The target was 5-hydroxyisourate hydrolase.

Target sequence: MSGARQSFPDPISSHVLDTSAGVPGRDIPISLWKLNQQDGKWLVVGNRQSTNNDGRASAFLTWDDFTIGVYKAHFEVAPYFQGKNQESFFPFCEIVFEVKNADQHYHIPLLLSPFSYTTYRGS

Starting minibinder sequence: GLDEFLRLMDTIEPESPAERRYLEELRATVERQRAKGLGPEGARKNMNTILGFLKDILDDEQVRRFRRIINQ

A model of the two together, with the target as the first chain:
């Protein structure tokens, strides 16, 4: 989809919903990692971001730096729940996804509660 | 209000099992907030939050319909 570079300022975005409280998951640090297929190691890429007051994060990578491969988004959710004085099952959450077309935009939502999480990939 | 928002959510036709589960999660979140008995401002904030996630699966006209409910 060549139009994604024209329609979106960045190739990867995320959005965190706290499903137990019904509010955005605010101030959650997110880092992006790419799998080195040759040695199986994860390498951090781009810029670490935190979700804003709307629970959104973007600007991890520029389009020029975006390449095909296997990525993971790493969400530091434990401090979020600790700040709310809530017990949580997760020290962090990770979503592994494959970029098969570096001309597409990838939005990675996290539907988060203290003891479960879900993501969704739309077309 | 939240009741009208939920009724409009029920008109969304999921295009896949994954989309259906996503809608169900969002709907359940709205239901939990309704059960808390939020005031008008709390309800509006909840609806705006959920609309932000619904945009992943809605076209522009659908988004406008939800916005009208929020702004009532």
């Amino acid at each position: 989809m060549s139009g994604a570079r024209q329609s979106f300022p960045d190739p990867i975005s995320s959005h965190v919903l706290d499903t137990s409280a019904g509010v955005p998951g605010r101030d959650i640090p997110i880092s992006l990692w790419k799998l080195n297929q040759q040695d199986g190691k994860w390498l951090v890429v781009g810029n670490r971001q935190s979700t804003n007051n709307d629970g959104r994060a973007s600007a991890f990578l520029t389009w020029d730096d975006f390449t095909i491969g296997v990525y993971k988004a790493h969400f530091e959710v434990a401090p979020y729940f600790q700040g709310k004085n809530q017990e949580s099952f997760f020290p962090f959450c990770e979503i592994v996804f494959e970029v098969k077309n570096a001309d597409q935009h990838y939005h990675i939502p996290l539907l988060l509660s203290p003891f479960s999480y879900t993501t969704y990939r739309g077309s | 209000g939240l009741d009208e928002f939920l009724r409009l959510m029920d008109t969304i036709e999921p295009e896949s099992p994954a989309e259906r589960r996503y809608l169900e999660e969002l709907r359940a979140t709205v239901e939990r907030q309704r059960a808390k008995g939020l005031g008008p401002e709390g309800a509006r904030k909840n609806m705006n939050t959920i609309l932000g996630f619904l945009k992943d699966i809605l076209d522009d006209e659908q988004v406008r319909r939800f916005r009208r409910i929020i702004n009532q």

Every structure and every effect on binding described here was predicted by computation, not measured.

The first step made the substitution S16->D in a binder loop, where the serine had no lasting contact with the target. Predicted binding was about the same, and the starting design remained the template, the best design so far on which each step was built. The aspartate also found no steady partner. A hydrogen bond appeared between binder K36 and the backbone of target S20, with no evident benefit.

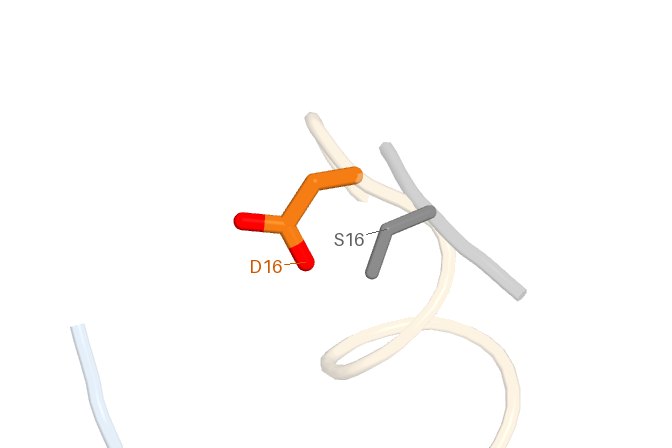
Binder S16->D, with the old side chain in gray and the new in orange; target residues, blue in close-ups, are too distant to appear here. Throughout, dashed lines are the polar contacts of just the one model drawn; the text goes by what most predictions agree on, which may be fewer bonds.

Step 2 combined A18->I + T49->E. In the binder's second helix, A18 had rested against target Y120, while T49 in the third helix had touched target V23 and P24. The pair ranked worse and was dropped. The isoleucine still met Y120, but the glutamate kept only P24, and binder K45 came close to the like-charged target R26. Extra bulk at 18, a charge beside nonpolar residues at 49, or that repulsion could each have contributed.

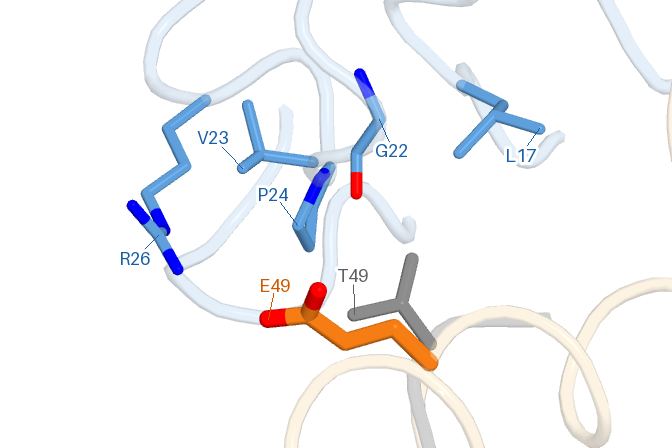
Binder T49->E beside target L17, G22, V23, P24 and R26.

Step 3 introduced E19->M in the second helix, where the glutamate had lain against target Y120 and formed a hydrogen bond with it. This design was predicted to bind better and became the template. Methionine preserved the packing without the hydrogen bond. A flexible nonpolar chain probably suited the tyrosine ring better than a carboxylate, which is costly to withdraw from water.

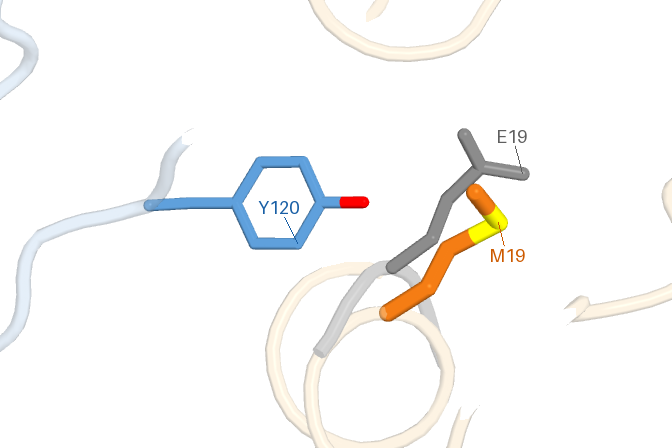
Binder E19->M next to target Y120.

In step 4, R21->Q + E25->V altered the same helix. Binder R21 had made no consistent contact, whereas E25 had leaned on target T19 and L111. The calculation favored the pair, and both substitutions were carried forward. The glutamine stayed clear of the target and the valine packed against L111. Replacing a charge beside that leucine with a hydrophobic group was a plausible cause, although the two changes were not tested separately.

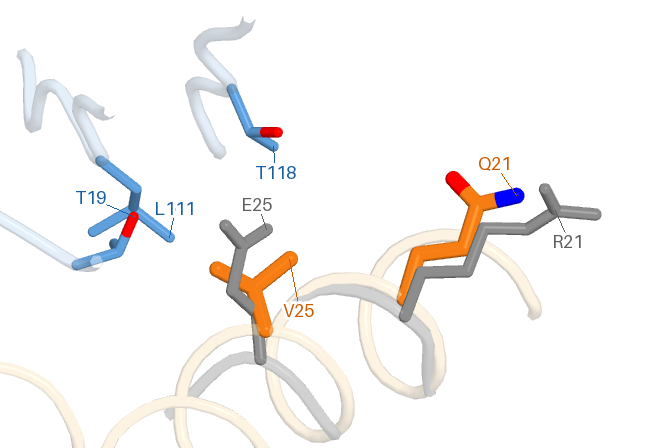
Binder R21->Q + E25->V with target T19, L111 and T118.

Step 5 paired Y22->W + D56->Q. Binder Y22, in the second helix, had spanned target L111 and Y120, and the loop residue D56 had only grazed target H107 and P109. The result ranked about level with the template, which was retained. Tryptophan additionally reached target P109, T118 and T119, while glutamine met P109 and Y120 and hydrogen-bonded to the Y120 backbone. The broader contact brought no net advantage, for reasons the contacts alone did not reveal.

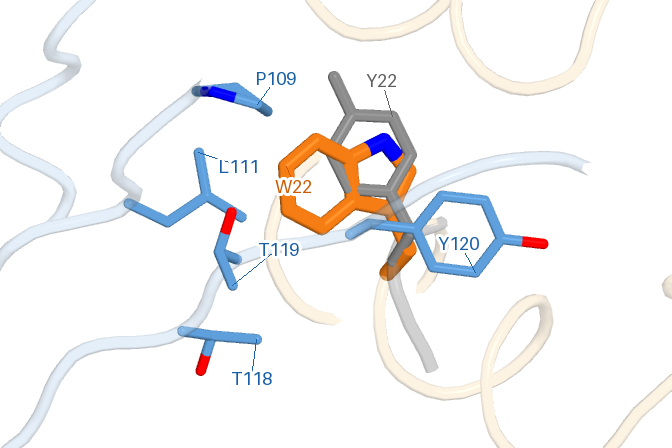
Binder Y22->W among target P109, L111, T118, T119 and Y120.

Step 6, M19->E, put glutamate back in place of the methionine lying against target Y120. Predicted binding was weaker, so the methionine stayed. The hydrogen bond to Y120 returned alongside the packing. In agreement with step 3, that bond apparently did not repay the cost of holding a charged group against the ring.

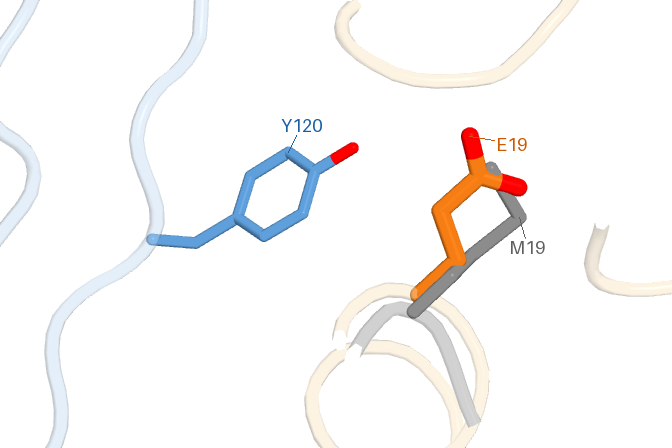
Binder M19->E next to target Y120.

Step 7 applied A18->Y to another binder residue in contact with target Y120. The variant was inferior by the score and was set aside. The new tyrosine touched Y120 but gained no other partner. Position 18 seemed to have little use for a large side chain, a reading also compatible with the isoleucine of step 2.

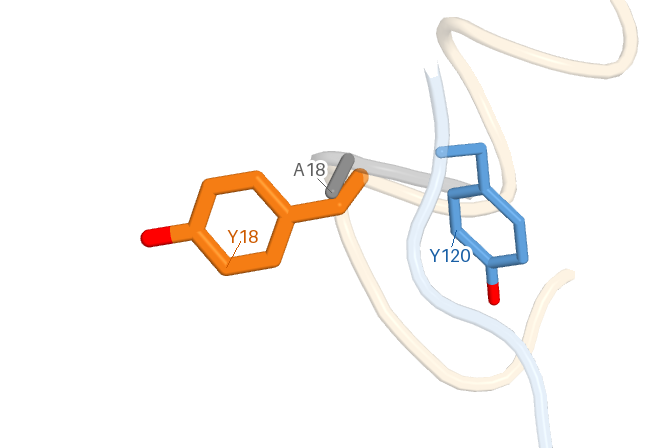
Binder A18->Y alongside target Y120.

In step 8, F53->P replaced a third-helix phenylalanine that had covered H15, V16, L17, P109 and L111 on the target's strands. The design ranked far worse and was discarded. Proline reached only H15, L17 and L111, although binder Y22 picked up target P109. The loss of the broad aromatic surface was probably compounded by proline's tendency to disturb a helix.

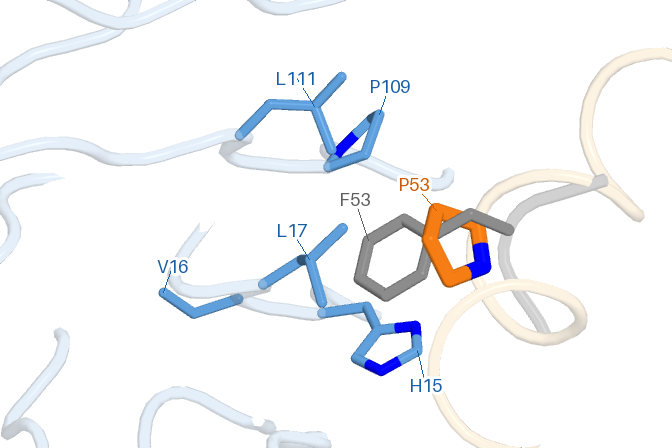
Binder F53->P over target H15, V16, L17, P109 and L111.

Step 9 made Y22->E, exchanging the ring that had bridged target L111 and Y120. Predicted binding was much weaker, and the template kept its tyrosine. Glutamate touched Y120 and hydrogen-bonded to it but lost L111, while binder A18, M19 and I57 all lost contact with Y120. This suggested that the aromatic residue at 22 helped to organize a whole cluster around the target tyrosine.

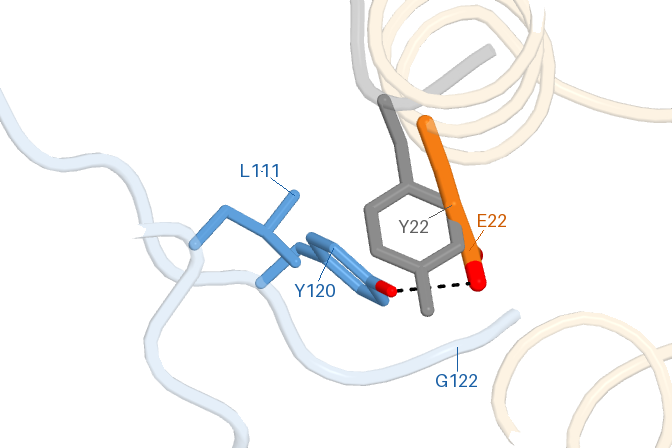
Binder Y22->E with target L111, Y120 and G122.

Step 10, I57->V, shortened a binder loop residue that had rested on target Y120. The calculation showed no real preference, and isoleucine was retained. Valine made the same contact, so the extra carbon appeared to matter little.

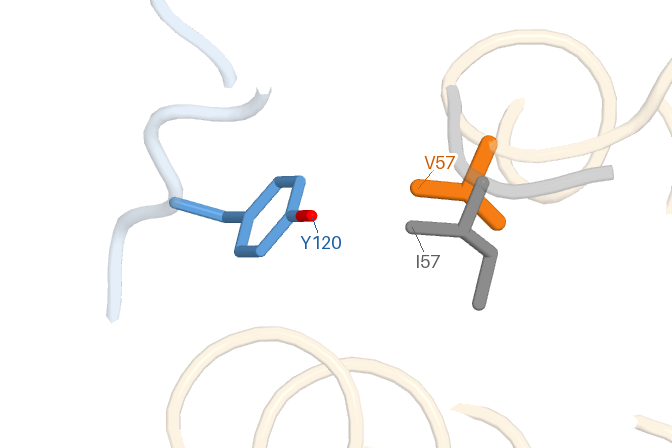
Binder I57->V near target Y120.

Step 11 introduced T49->F where the template's threonine had touched target P24. The variant was strongly disfavored by the calculation and went no further. Phenylalanine spread across target H15, L17, V23, P24 and D54, but binder A18 lost target Y120, and binder T29 moved from target T19 to L17 and G22. The large ring may have won its contacts by displacing the neighboring helix from a better fit.

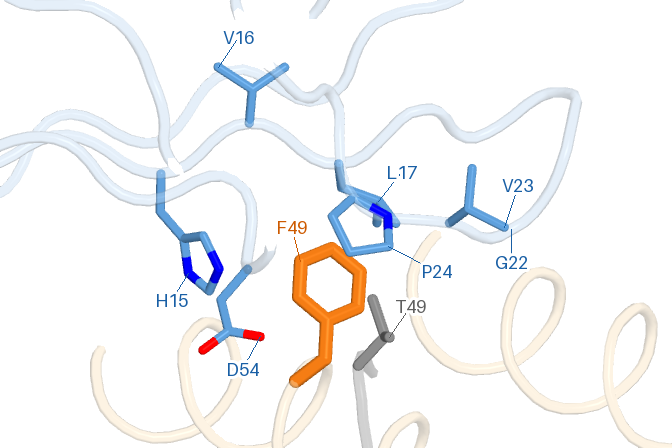
Binder T49->F amid target H15, L17, V23, P24 and D54.

In step 12, F53->D exchanged the ring lying across target H15, V16, L17, P109 and L111 for a short acid. The design was predicted to bind far worse and was not kept. Aspartate contacted only H15, with which it formed a hydrogen bond. That polar link was evidently a poor replacement for covering the nonpolar surface of the strands.

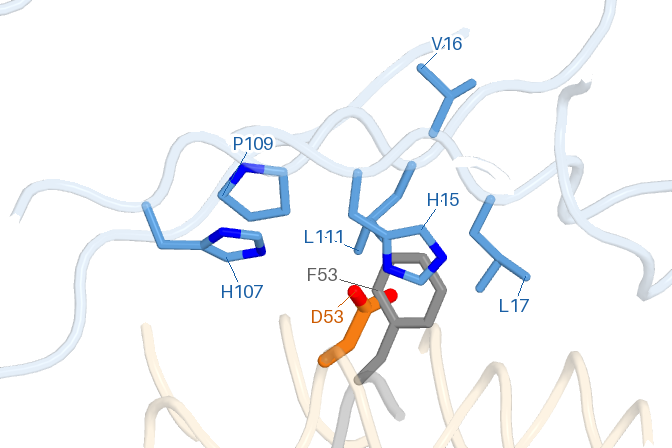
Binder F53->D facing target H15, V16, L17, H107, P109 and L111.

Step 13 combined T29->Y + D56->G. Binder T29, in the second helix, had sat against target T19, and D56 had brushed target H107 and P109. The pair ranked far below the template, which stood. The binder could not be placed reliably on the target, so no new contacts could be read. Crowding by tyrosine or a loop loosened by glycine were possible causes, but neither was isolated.

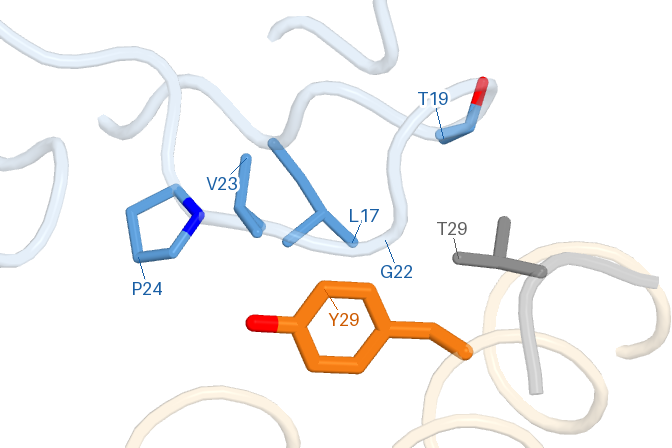
Binder T29->Y with target L17, T19, G22, V23 and P24.

Step 14 made M19->R + F53->E, changing both the methionine on target Y120 and the phenylalanine on the strand surface around target L17 and L111. Predicted binding was far weaker, and neither substitution was adopted. Again the model gave no trustworthy arrangement of the complex. Placing charges at two hydrophobic contacts probably undermined the interface, though the share of each was unknown.

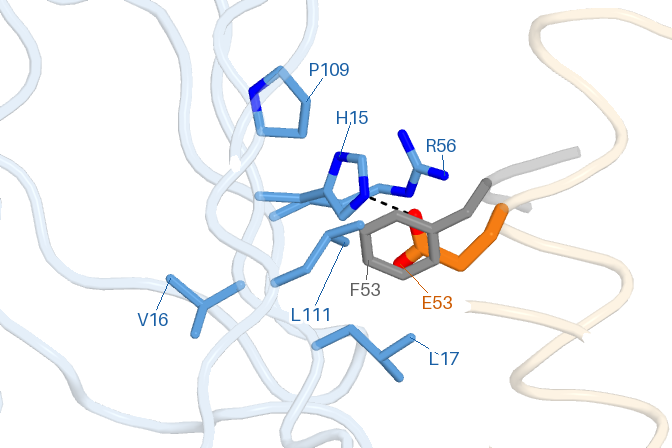
Binder F53->E with target H15, V16, L17, R56, P109 and L111.

Step 15 applied D56->P to the loop aspartate that had skimmed target H107 and P109. This variant was superior by the score and became the template. Proline made only a glancing contact with H107, so new packing did not explain the gain. It may have stiffened the loop in a useful shape, or the removal of the charge may have helped.

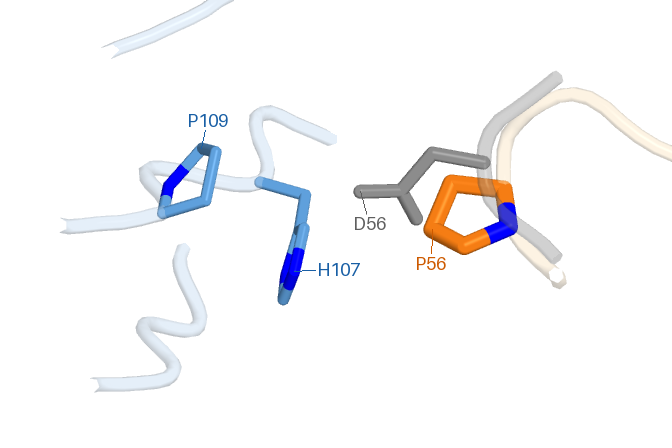
Binder D56->P near target H107 and P109.

Step 16 joined S16->D + A18->G. In the template, binder S16 had lightly touched target Y120, and A18 had packed against it. Predicted binding was stronger, and both substitutions entered the template. Aspartate now lay against Y120 and hydrogen-bonded to target Y120 and S123, glycine scarcely touched Y120, and binder Y22 gained target P109. Since S16->D alone had made no difference in step 1, removing the alanine methyl group may have let the aspartate approach. The template had also changed in the meantime, however, so this cooperation remained an inference.

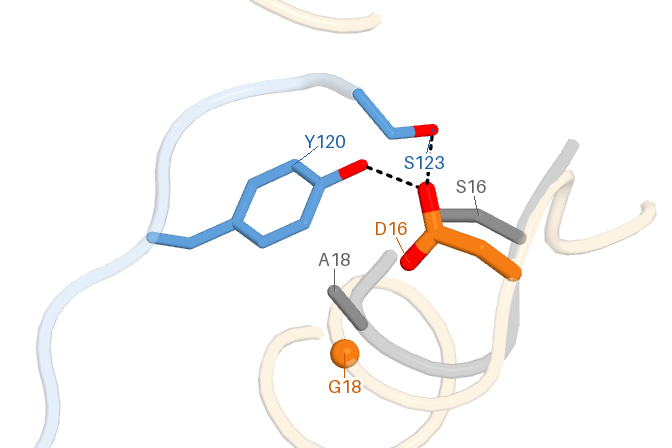
Binder S16->D + A18->G beside target Y120 and S123.

In step 17, F53->Q replaced the ring that in this template had covered target H15, V16, L17 and L111. The design ranked much worse and was rejected. Glutamine kept contact with all but V16 and added a hydrogen bond to the H15 backbone. Even an uncharged polar chain seemed unable to stand in for the flat hydrophobic face of phenylalanine.

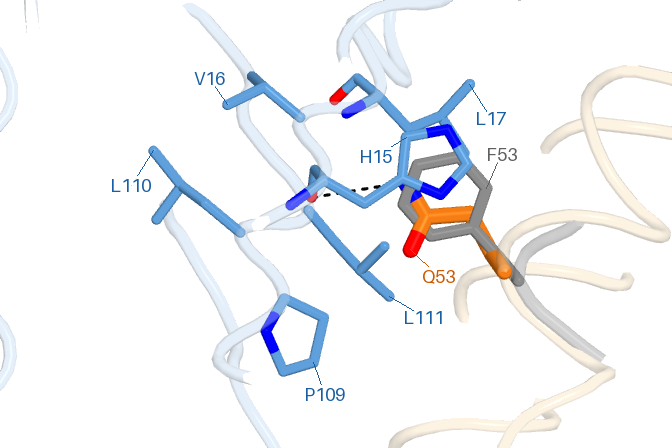
Binder F53->Q over target H15, V16, L17, P109, L110 and L111.

Step 18 combined Q33->K + F53->W. Binder Q33, in the second helix, had hydrogen-bonded to the backbone of target A21 and touched G22, while F53 had lain on target H15, V16, L17 and L111. The calculation heavily disfavored the pair, leaving the template unchanged. Lysine reproduced the glutamine's contacts, and tryptophan kept those of phenylalanine while adding P109 and a hydrogen bond to H15. Elsewhere, binder D16 lost target Y120 and binder Y22 lost target P109. The larger ring may have shifted its neighbors, but an effect of the lysine could not be excluded.

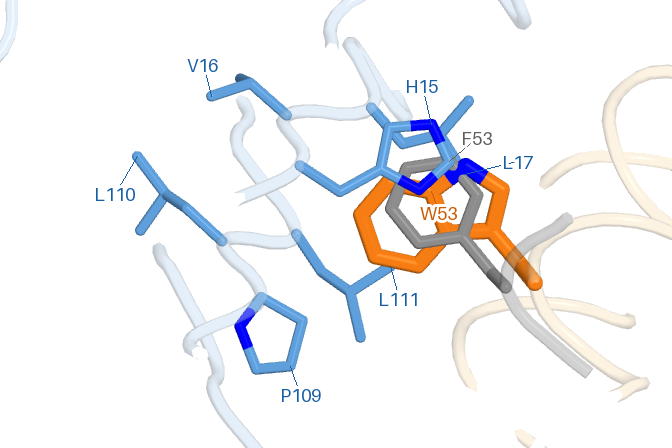
Binder F53->W against target H15, V16, L17, P109, L110 and L111.

The best design was the template from step 16, carrying S16->D + A18->G + E19->M + R21->Q + E25->V + D56->P. It was predicted to bind far better than the starting design, and its interface was modelled with confidence.

Final sequence: GLDEFLRLMDTIEPEDPGMRQYLEVLRATVERQRAKGLGPEGARKNMNTILGFLKPILDDEQVRRFRRIINQ

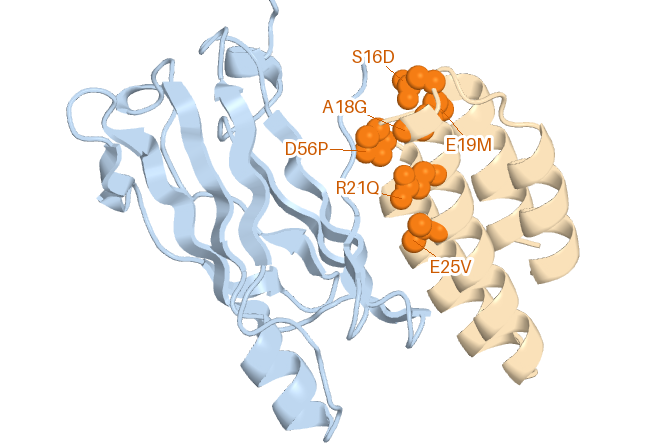
The final complex, with the target in pale blue, the binder in pale orange and the side chains that differ from the start as orange spheres.

Against this target, the predictions favored a hydrophobic center built on two binder aromatics: phenylalanine at 53 over target H15, V16, L17 and L111, and a ring at 22 bridging target L111 and Y120. Every design that replaced F53 ranked far worse, whereas tryptophan at 22 was tolerated in the company of D56->Q. Around this center they favored nonpolar side chains, with methionine at 19 and isoleucine or valine at 57 against target Y120. Binder V25, adopted as part of a pair, joined L26 on target L111, and binder I50 covered target L17.

At the edges, the predictions favored proline at binder position 56 and aspartate at 16 together with glycine at 18. The best design also kept compact threonines at 29 and 49, along with hydrogen bonds from binder R32, Q33 and N46 to the backbone of target T19, A21 and G22, respectively, though those bonds were not tested on their own. The changes to avoid were glutamate at 19 or 22, polar residues or proline at 53, and large rings at 18, 49 and possibly 29. Added contacts and hydrogen bonds did not improve predicted binding when they came at the expense of the hydrophobic fit.